# Reshaping a helical minibinder for a mycobacterial carboxymuconolactone decarboxylase family protein

The target was a Mycobacterium protein of the carboxymuconolactone decarboxylase family, and the sequence used may represent just one domain. Its binding site combined largely hydrophobic helical surfaces with loops near both ends of the chain.

Target sequence: MSRVAPLAPRRGAKKMPQASCLRKLGESLYVAALLPGRTRTTAILRICALVCCAYEWGGQAAFWGPIAGVSDDECDALVTGGPDEPRWSPAERTLIEAVDELERTGSWSEATWIALGRFLSDEQRIELLTAVGWYRTICTLCNALALPVEGWMRPWPGPAC

The starting design was an 87-residue minibinder: MDEDLLEELEELKEELLEIFDEYMDGDIDEDEKSERMKAFFKEYHEVRRKVSEDNPELVRLMRQIEHPIRNMAIVIVIYRIDNDDDD

Structure prediction before any mutation:
Amino acid sequence: MSRVAPLAPRRGAKKMPQASCLRKLGESLYVAALLPGRTRTTAILRICALVCCAYEWGGQAAFWGPIAGVSDDECDALVTGGPDEPRWSPAERTLIEAVDELERTGSWSEATWIALGRFLSDEQRIELLTAVGWYRTICTLCNALALPVEGWMRPWPGPAC
Amino acid sequence: MDEDLLEELEELKEELLEIFDEYMDGDIDEDEKSERMKAFFKEYHEVRRKVSEDNPELVRLMRQIEHPIRNMAIVIVIYRIDNDDDD
């Protein structure tokens, strides 16, 4: 049961101070978007997959996948498989492993920092940390409030969460 | 050319805002919103591929369209929490 299920969209919805602050925080994280779109979207899709957030994953796959050059099959593979599959380049394997490590441990080892540094600047690695952390927060909201997947979103390819 | 793309992006921005406004006002339901969003995404993706990153006005309009989409989950969560329910 959705924890917001008895609520319906309200006509002439009011502006709430908390809504404004959360939107501004989310927007501020994109002021200096240095990551290539494919890198960013792959990482976001992976963290959504790891925490079983069909809502945010489905929206990211449907809207951002095409823009970022992440195919439907690649979106699905980020849910159903892992970094070791032959479809991923060495950089993409490192990226996916880094997202997995963040969720598993809450941090990056020195080896991970260095490995990402082979293709990401210091600023890009900080952006990656920030993007994954922000979307982890988004996933927590979606999951904890049981937001229903919308019809335009890509269907979840894995077992039901 | 670029002028035509500016017009297309302005129209797409207006359509996106209408979809959100009508949904939040209760004038369309989730099924209607989803069908209009699918049509919007298809058209936007086609136009987006034509946009040069060298044109700052095109980039500005792209950002104006993409920013609310990036925050969609937050907007929906907050709108539903903020809903005036007259229990």

All structures and binding outcomes here were computed, and none was measured.

Binder helix 2 lay across the target's F63, I67 and W152. Helix 3 ran from the target's F63 and W64, past L22 and I138, toward M16. Each round added mutations to the baseline, meaning the best design up to that point.

## The start of helix 3 and the binder's tail

Round 1 combined E66V and N71E, and was predicted to impair binding severely. The binder's E66 had rested against the target's F63 and W64, while N71 only grazed the target's R23, G26 and E27. The mutant could not be placed reliably, so its contacts were unknown. Valine may have lacked the reach to cover the aromatic rings, or the new glutamate may have been repelled by the target's E27. The baseline was kept.

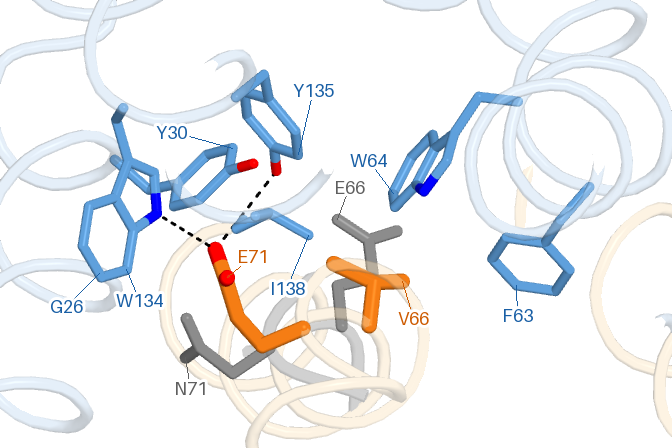
N71E and E66V near the target's G26, Y30, F63 and W64, with old side chains in gray, new ones in orange and target residues in blue. Throughout, dashed lines are the polar contacts of just the one model drawn; the text follows the consensus of the predictions, so the two can differ.

In round 2, D82Q and D84E were predicted to leave binding essentially unchanged. The binder's D82 had leaned on the target's M16, whereas glutamine lay along the target's A13, K14 and K15 and hydrogen-bonded to the K14 backbone. Binder position 84 made no lasting contact with either side chain. One loop contact had apparently been traded for others of similar value, and neither mutation was retained.

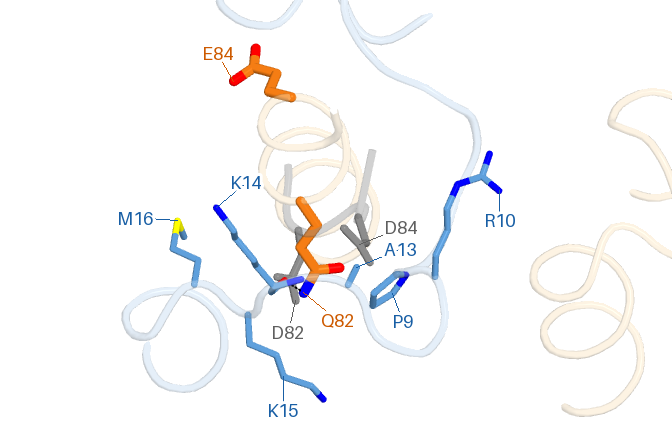
D82Q and D84E beside the target's P9, R10 and A13 through M16.

## Facing the target's aromatic residues

Round 3 introduced D25E, S34G and I69W, and the predicted effect was negative. On the binder, E25 gained a salt bridge to the target's R11. W69 extended the isoleucine's contact with the target's F63 to W64 and W152, adding a backbone hydrogen bond to W64. However, glycine gave up the serine's hydrogen bond to the target's G151 backbone, and the binder's R80 left the target's V4. Glycine also tends to weaken helices, which may have helped outweigh the gains. All three were discarded.

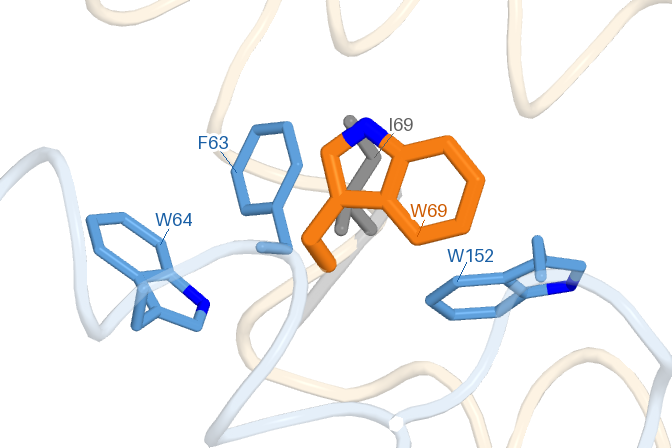
I69W with the target's F63, W64 and W152.

S34Y, R70V and N83L, tested in round 4, were predicted to destabilize the complex greatly. The binder's S34 had sat against the target's G151, R70 had lain on the target's Y30 and W64, and N83 had no regular partner. No trustworthy binding mode emerged for the mutant. Tyrosine might have crowded the target's loop, and valine might have been too short to replace arginine, but neither idea could be checked. The baseline stood.

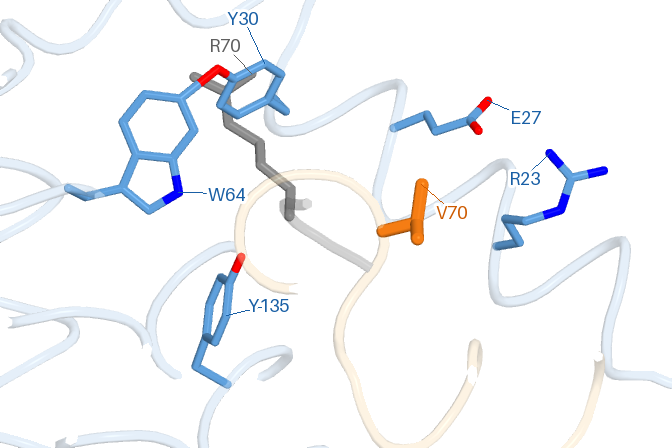
R70V among the target's R23, E27, Y30, W64 and Y135.

Round 5 brought K38A, R70K and N83Y, which were predicted to diminish binding. Alanine at binder position 38 kept little of the lysine's contact with the target's W152. K70 still met the target's Y30 and W64, and Y83 found no partner. The binder's M24 gained contact with the target's P9, and S34 a hydrogen bond to the target's W152 backbone, yet the set was rejected. Uncovering the tryptophan was one plausible cost. Lysine also lacks arginine's flat guanidinium group, which stacks well on aromatic rings.

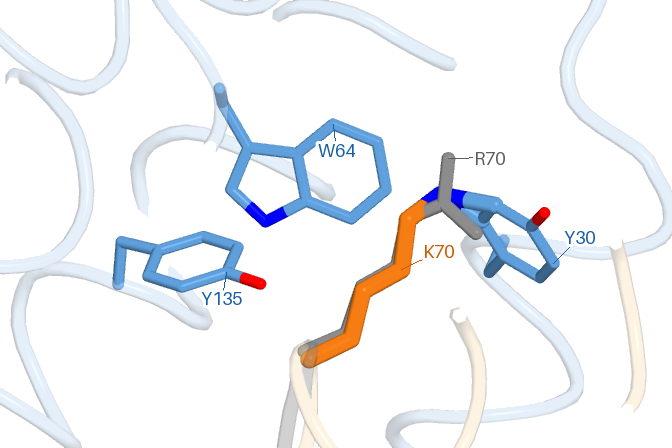
R70K next to the target's Y30, W64 and Y135.

## Along helix 3 and the flanking loops

Round 6 paired N71I with I76F and was predicted to be harmful. The binder's I71 settled against the target's R23, which asparagine had only brushed. F76, like the isoleucine before it, stayed at the fringe of the target's Y55 and E150, and the binder's S34 gained a hydrogen bond to the target's W152 backbone. These contacts did not explain the decline. The baseline was unchanged.

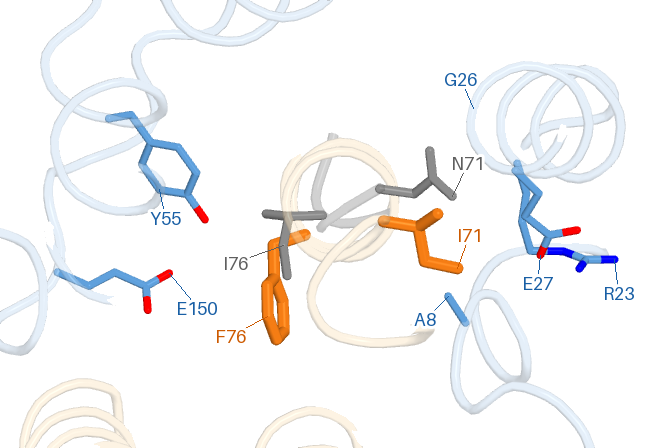
N71I and I76F near the target's R23, G26, E27, Y55 and E150.

In round 7, E30F and D82E were predicted to improve binding. The binder's E30 had placed a negative charge near the target's E150. Phenylalanine removed that likely repulsion and lay against the target's P148 and E150. Meanwhile, the binder's E82 reached beyond the aspartate's contact with the target's M16 to K14 and K15, forming a backbone-to-backbone hydrogen bond with K14 and another bond to the M16 backbone.

The binder also moved on the target. Its S34 switched from the target's G151 to a hydrogen bond with E150, its R80 met the target's L147, and its M37 left the target's W152. Either mutation could have driven the gain, and both entered the baseline.

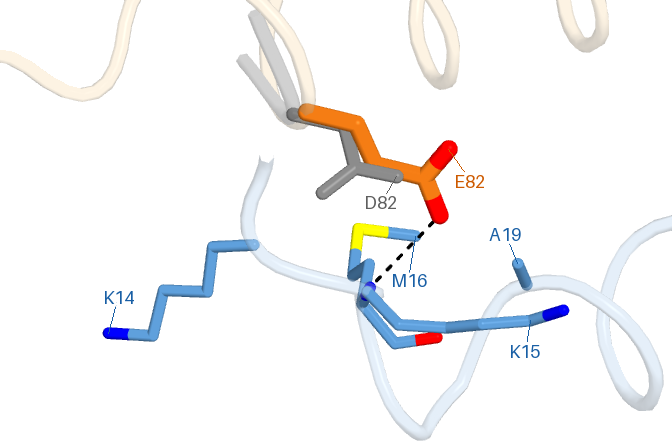
D82E alongside the target's K14, K15, M16 and A19.

For round 8, with M24D and V77I, the predicted effect was negative. Binder position 24 remained peripheral, while I77 added the target's L145 to the valine's contacts with L141 and L147. The binder's H45 gained contact with the target's P66, but R70 lost a backbone hydrogen bond to the target's Y135, and N71 lost contact with the target's G26. The larger side chain may have nudged helix 3, or aspartate may have unsettled helix 1. Neither was kept.

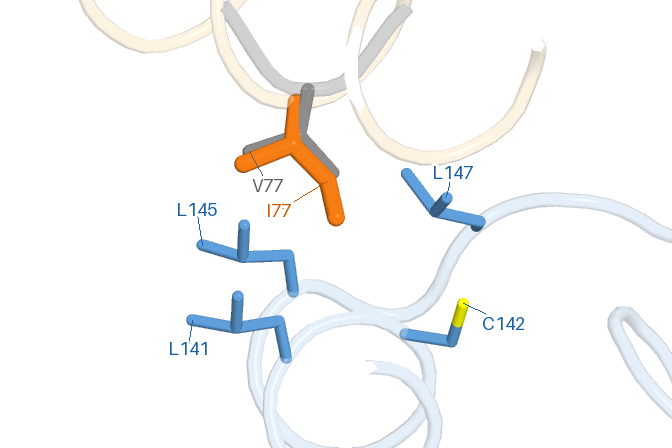
V77I against the target's L141, C142, L145 and L147.

Round 9 applied M72Y, I76A and I81A, and was predicted to boost binding. The binder's M72 had touched the target's W152. Tyrosine preserved that contact and added both packing and a hydrogen bond with the target's E150, a good match of ring and hydroxyl to a mixed aromatic and acidic surface. A76 remained marginal, A81 largely withdrew from the target's M16, and the binder's R80 gained a hydrogen bond to the target's A146 backbone.

The binder's V77 left the target's L147, and the R70 and N71 contacts lost in round 8 disappeared here too, so they were probably not essential. Tyrosine offered the clearest explanation, though it was not tested alone. All three mutations were carried forward.

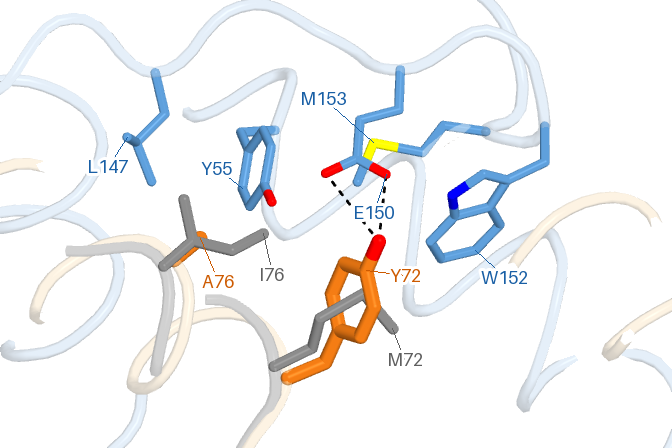
M72Y and I76A with the target's Y55, L147, E150, W152 and M153.

## The hydrophobic center of the interface

Y44T, A73G and V77P in round 10 were predicted to diminish binding sharply. The binder's Y44 had contacted the target's F63, A73 the target's Y55, and V77 the target's L141, C142 and L145. None of the replacements held a contact, and the binder adopted another binding mode. Glycine and proline so close together probably disrupted helix 3, while threonine removed an aromatic surface from helix 2. The baseline stayed in place.

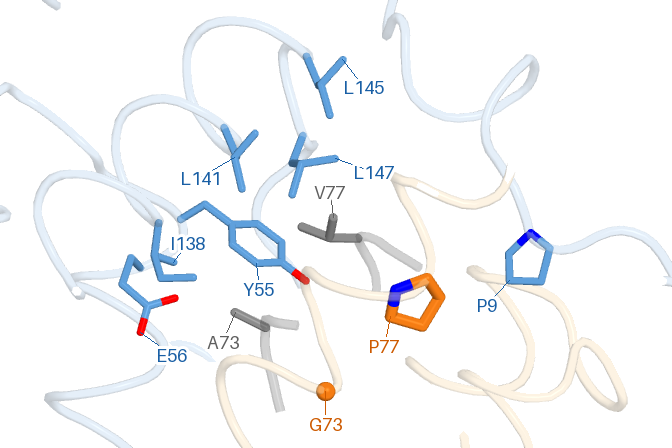
V77P and A73G near the target's Y55, E56, I138, L141 and L145.

Round 11 tested S34E, A73P and V77I, which were predicted to destabilize the complex. The binder's E34 exchanged the serine's hydrogen bond to the target's E150 for one to the G151 backbone, leaving two acids close together. P73 moved from the target's Y55 to E56 and I138, and I77 added the target's I138 to the valine's partners.

Elsewhere, the binder's H45, E66 and H67 gained contacts, but F30 left the target's P148 and E150, and I69 left the target's W64. Proline cannot donate a helical backbone hydrogen bond, so distortion of helix 3 was a reasonable suspect. The set was dropped.

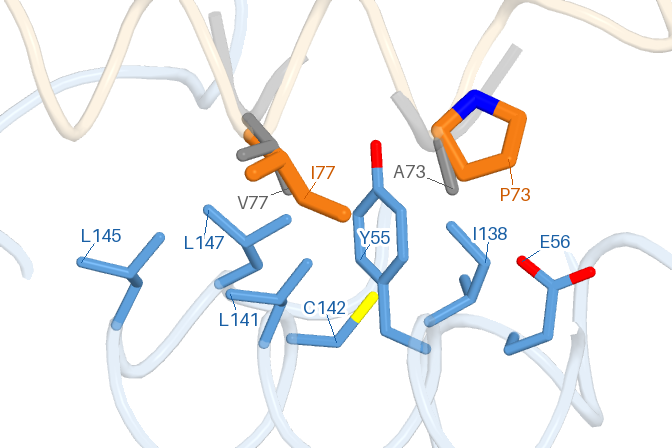
V77I and A73P beside the target's Y55, E56, I138, L141, C142 and L145.

In round 12, F41V and R48Y were predicted to be helpful. Each binder position kept its partners: the target's F63 and W152 for V41, and the target's I67 for Y48. Around them, the binder's M37 regained the target's W152, H45 met the target's P66, and E66 met the target's F63. The smaller valine may have let the helix settle closer, and tyrosine may have suited the nonpolar I67 better than arginine did. The pair joined the baseline.

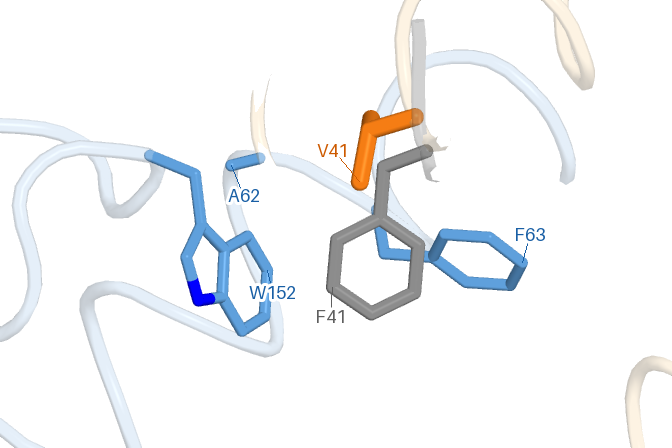
F41V facing the target's A62, F63 and W152.

Round 13 made R70L, N71Y and I74Y, and was predicted to impair binding. The binder's L70 retained the target's Y30 and W64, with a backbone hydrogen bond to Y135. Y71 went from a glancing contact to lying against the target's R23 and W134. Y74 kept the target's L22 but swapped the isoleucine's W134 and I138 for A19 and L141, and the binder slid on the surface. The added aromatic bulk may have fitted poorly between the target's helices. None was adopted.

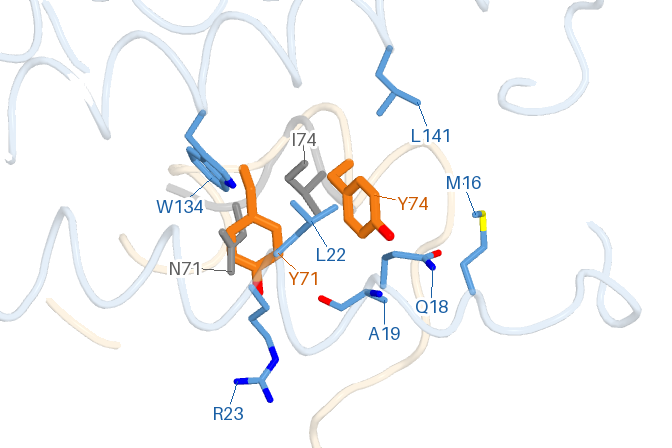
I74Y and N71Y among the target's A19, L22, R23, W134 and L141.

## The periphery of the site

F20L and A39T in round 14 were predicted to be harmless but brought no clear gain. Neither binder position engaged the target before or after, which probably explained the tolerance. The binder's I78 lost contact with the target's M16 at little apparent cost. The baseline was retained.

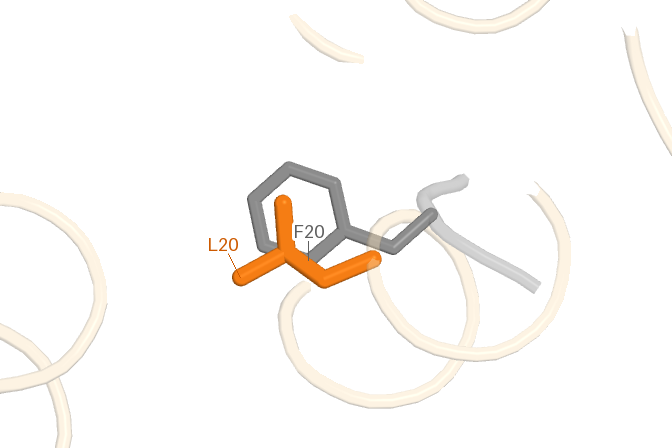
F20L, with no target residue near enough to be drawn.

Round 15 combined S34E with V75D, and the predicted effect was about neutral. The binder's E34 kept the hydrogen bond that serine now made to the target's G151 backbone, and also lay against the target's E150. D75 turned valine's faint contact with the target's R23 into a salt bridge. Exposed salt bridges often contribute little, or the two mutations may have offset each other. Neither was carried forward.

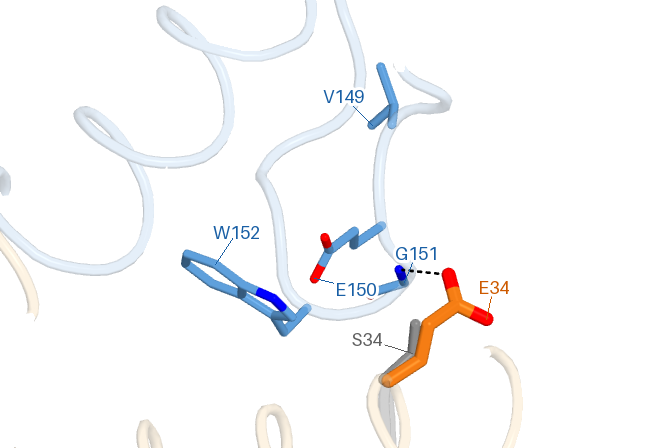
S34E beside the target's V149, E150, G151 and W152.

## What this target wants from a binder

The best design was the round 12 baseline, carrying E30F, F41V, R48Y, M72Y, I76A, I81A and D82E. It was predicted to bind far better than the starting design, with a confidently modelled interface.

Final sequence: MDEDLLEELEELKEELLEIFDEYMDGDIDFDEKSERMKAFVKEYHEVYRKVSEDNPELVRLMRQIEHPIRNYAIVAVIYRAENDDDD

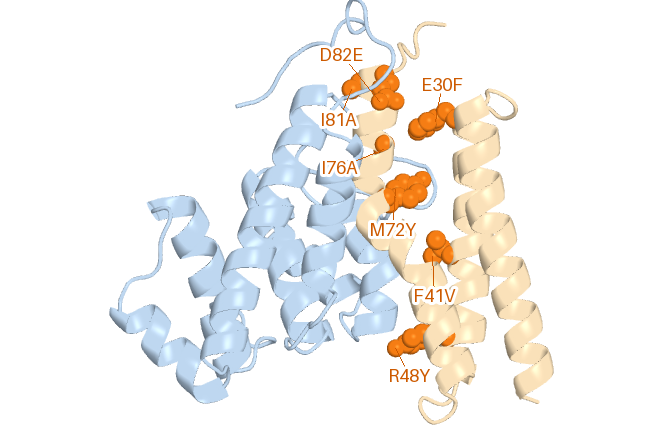
The whole final complex, with the target in pale blue, the binder in pale orange and side chains that differ from the start as orange spheres.

Because mutations came in groups, preferences at single positions remained inferences. On helix 2, the predictions favored covering the target's F63, I67 and W152 with nonpolar surface: a compact V41, aromatic Y44 and Y48, and the long chains of M37 and K38. The binder's H45 added a hydrogen bond to the target's F63 backbone. Around the target's E150, they favored a hydrophobic residue over an acid at binder position 30, a salt bridge from K33, and tyrosine at 72. Serine at 34 was never bettered.

On helix 3, the predictions favored keeping E66, I69 and R70 against the target's F63, W64 and Y30. They also favored small alanines at 73 and 76 beside the target's Y55, and aliphatic I74, V77 and I78 against the target's L22, I138, L141, L145 and A19. Glutamate at binder position 82 suited the target's K15 and M16 loop.

The predictions disfavored sets that put glycine or proline into the binding helices, enlarged binder positions 69, 74 or 77, or replaced R70 or N71. Extra contacts and new salt bridges were not enough in themselves, and the favored designs paired larger side chains at some positions with smaller ones at others.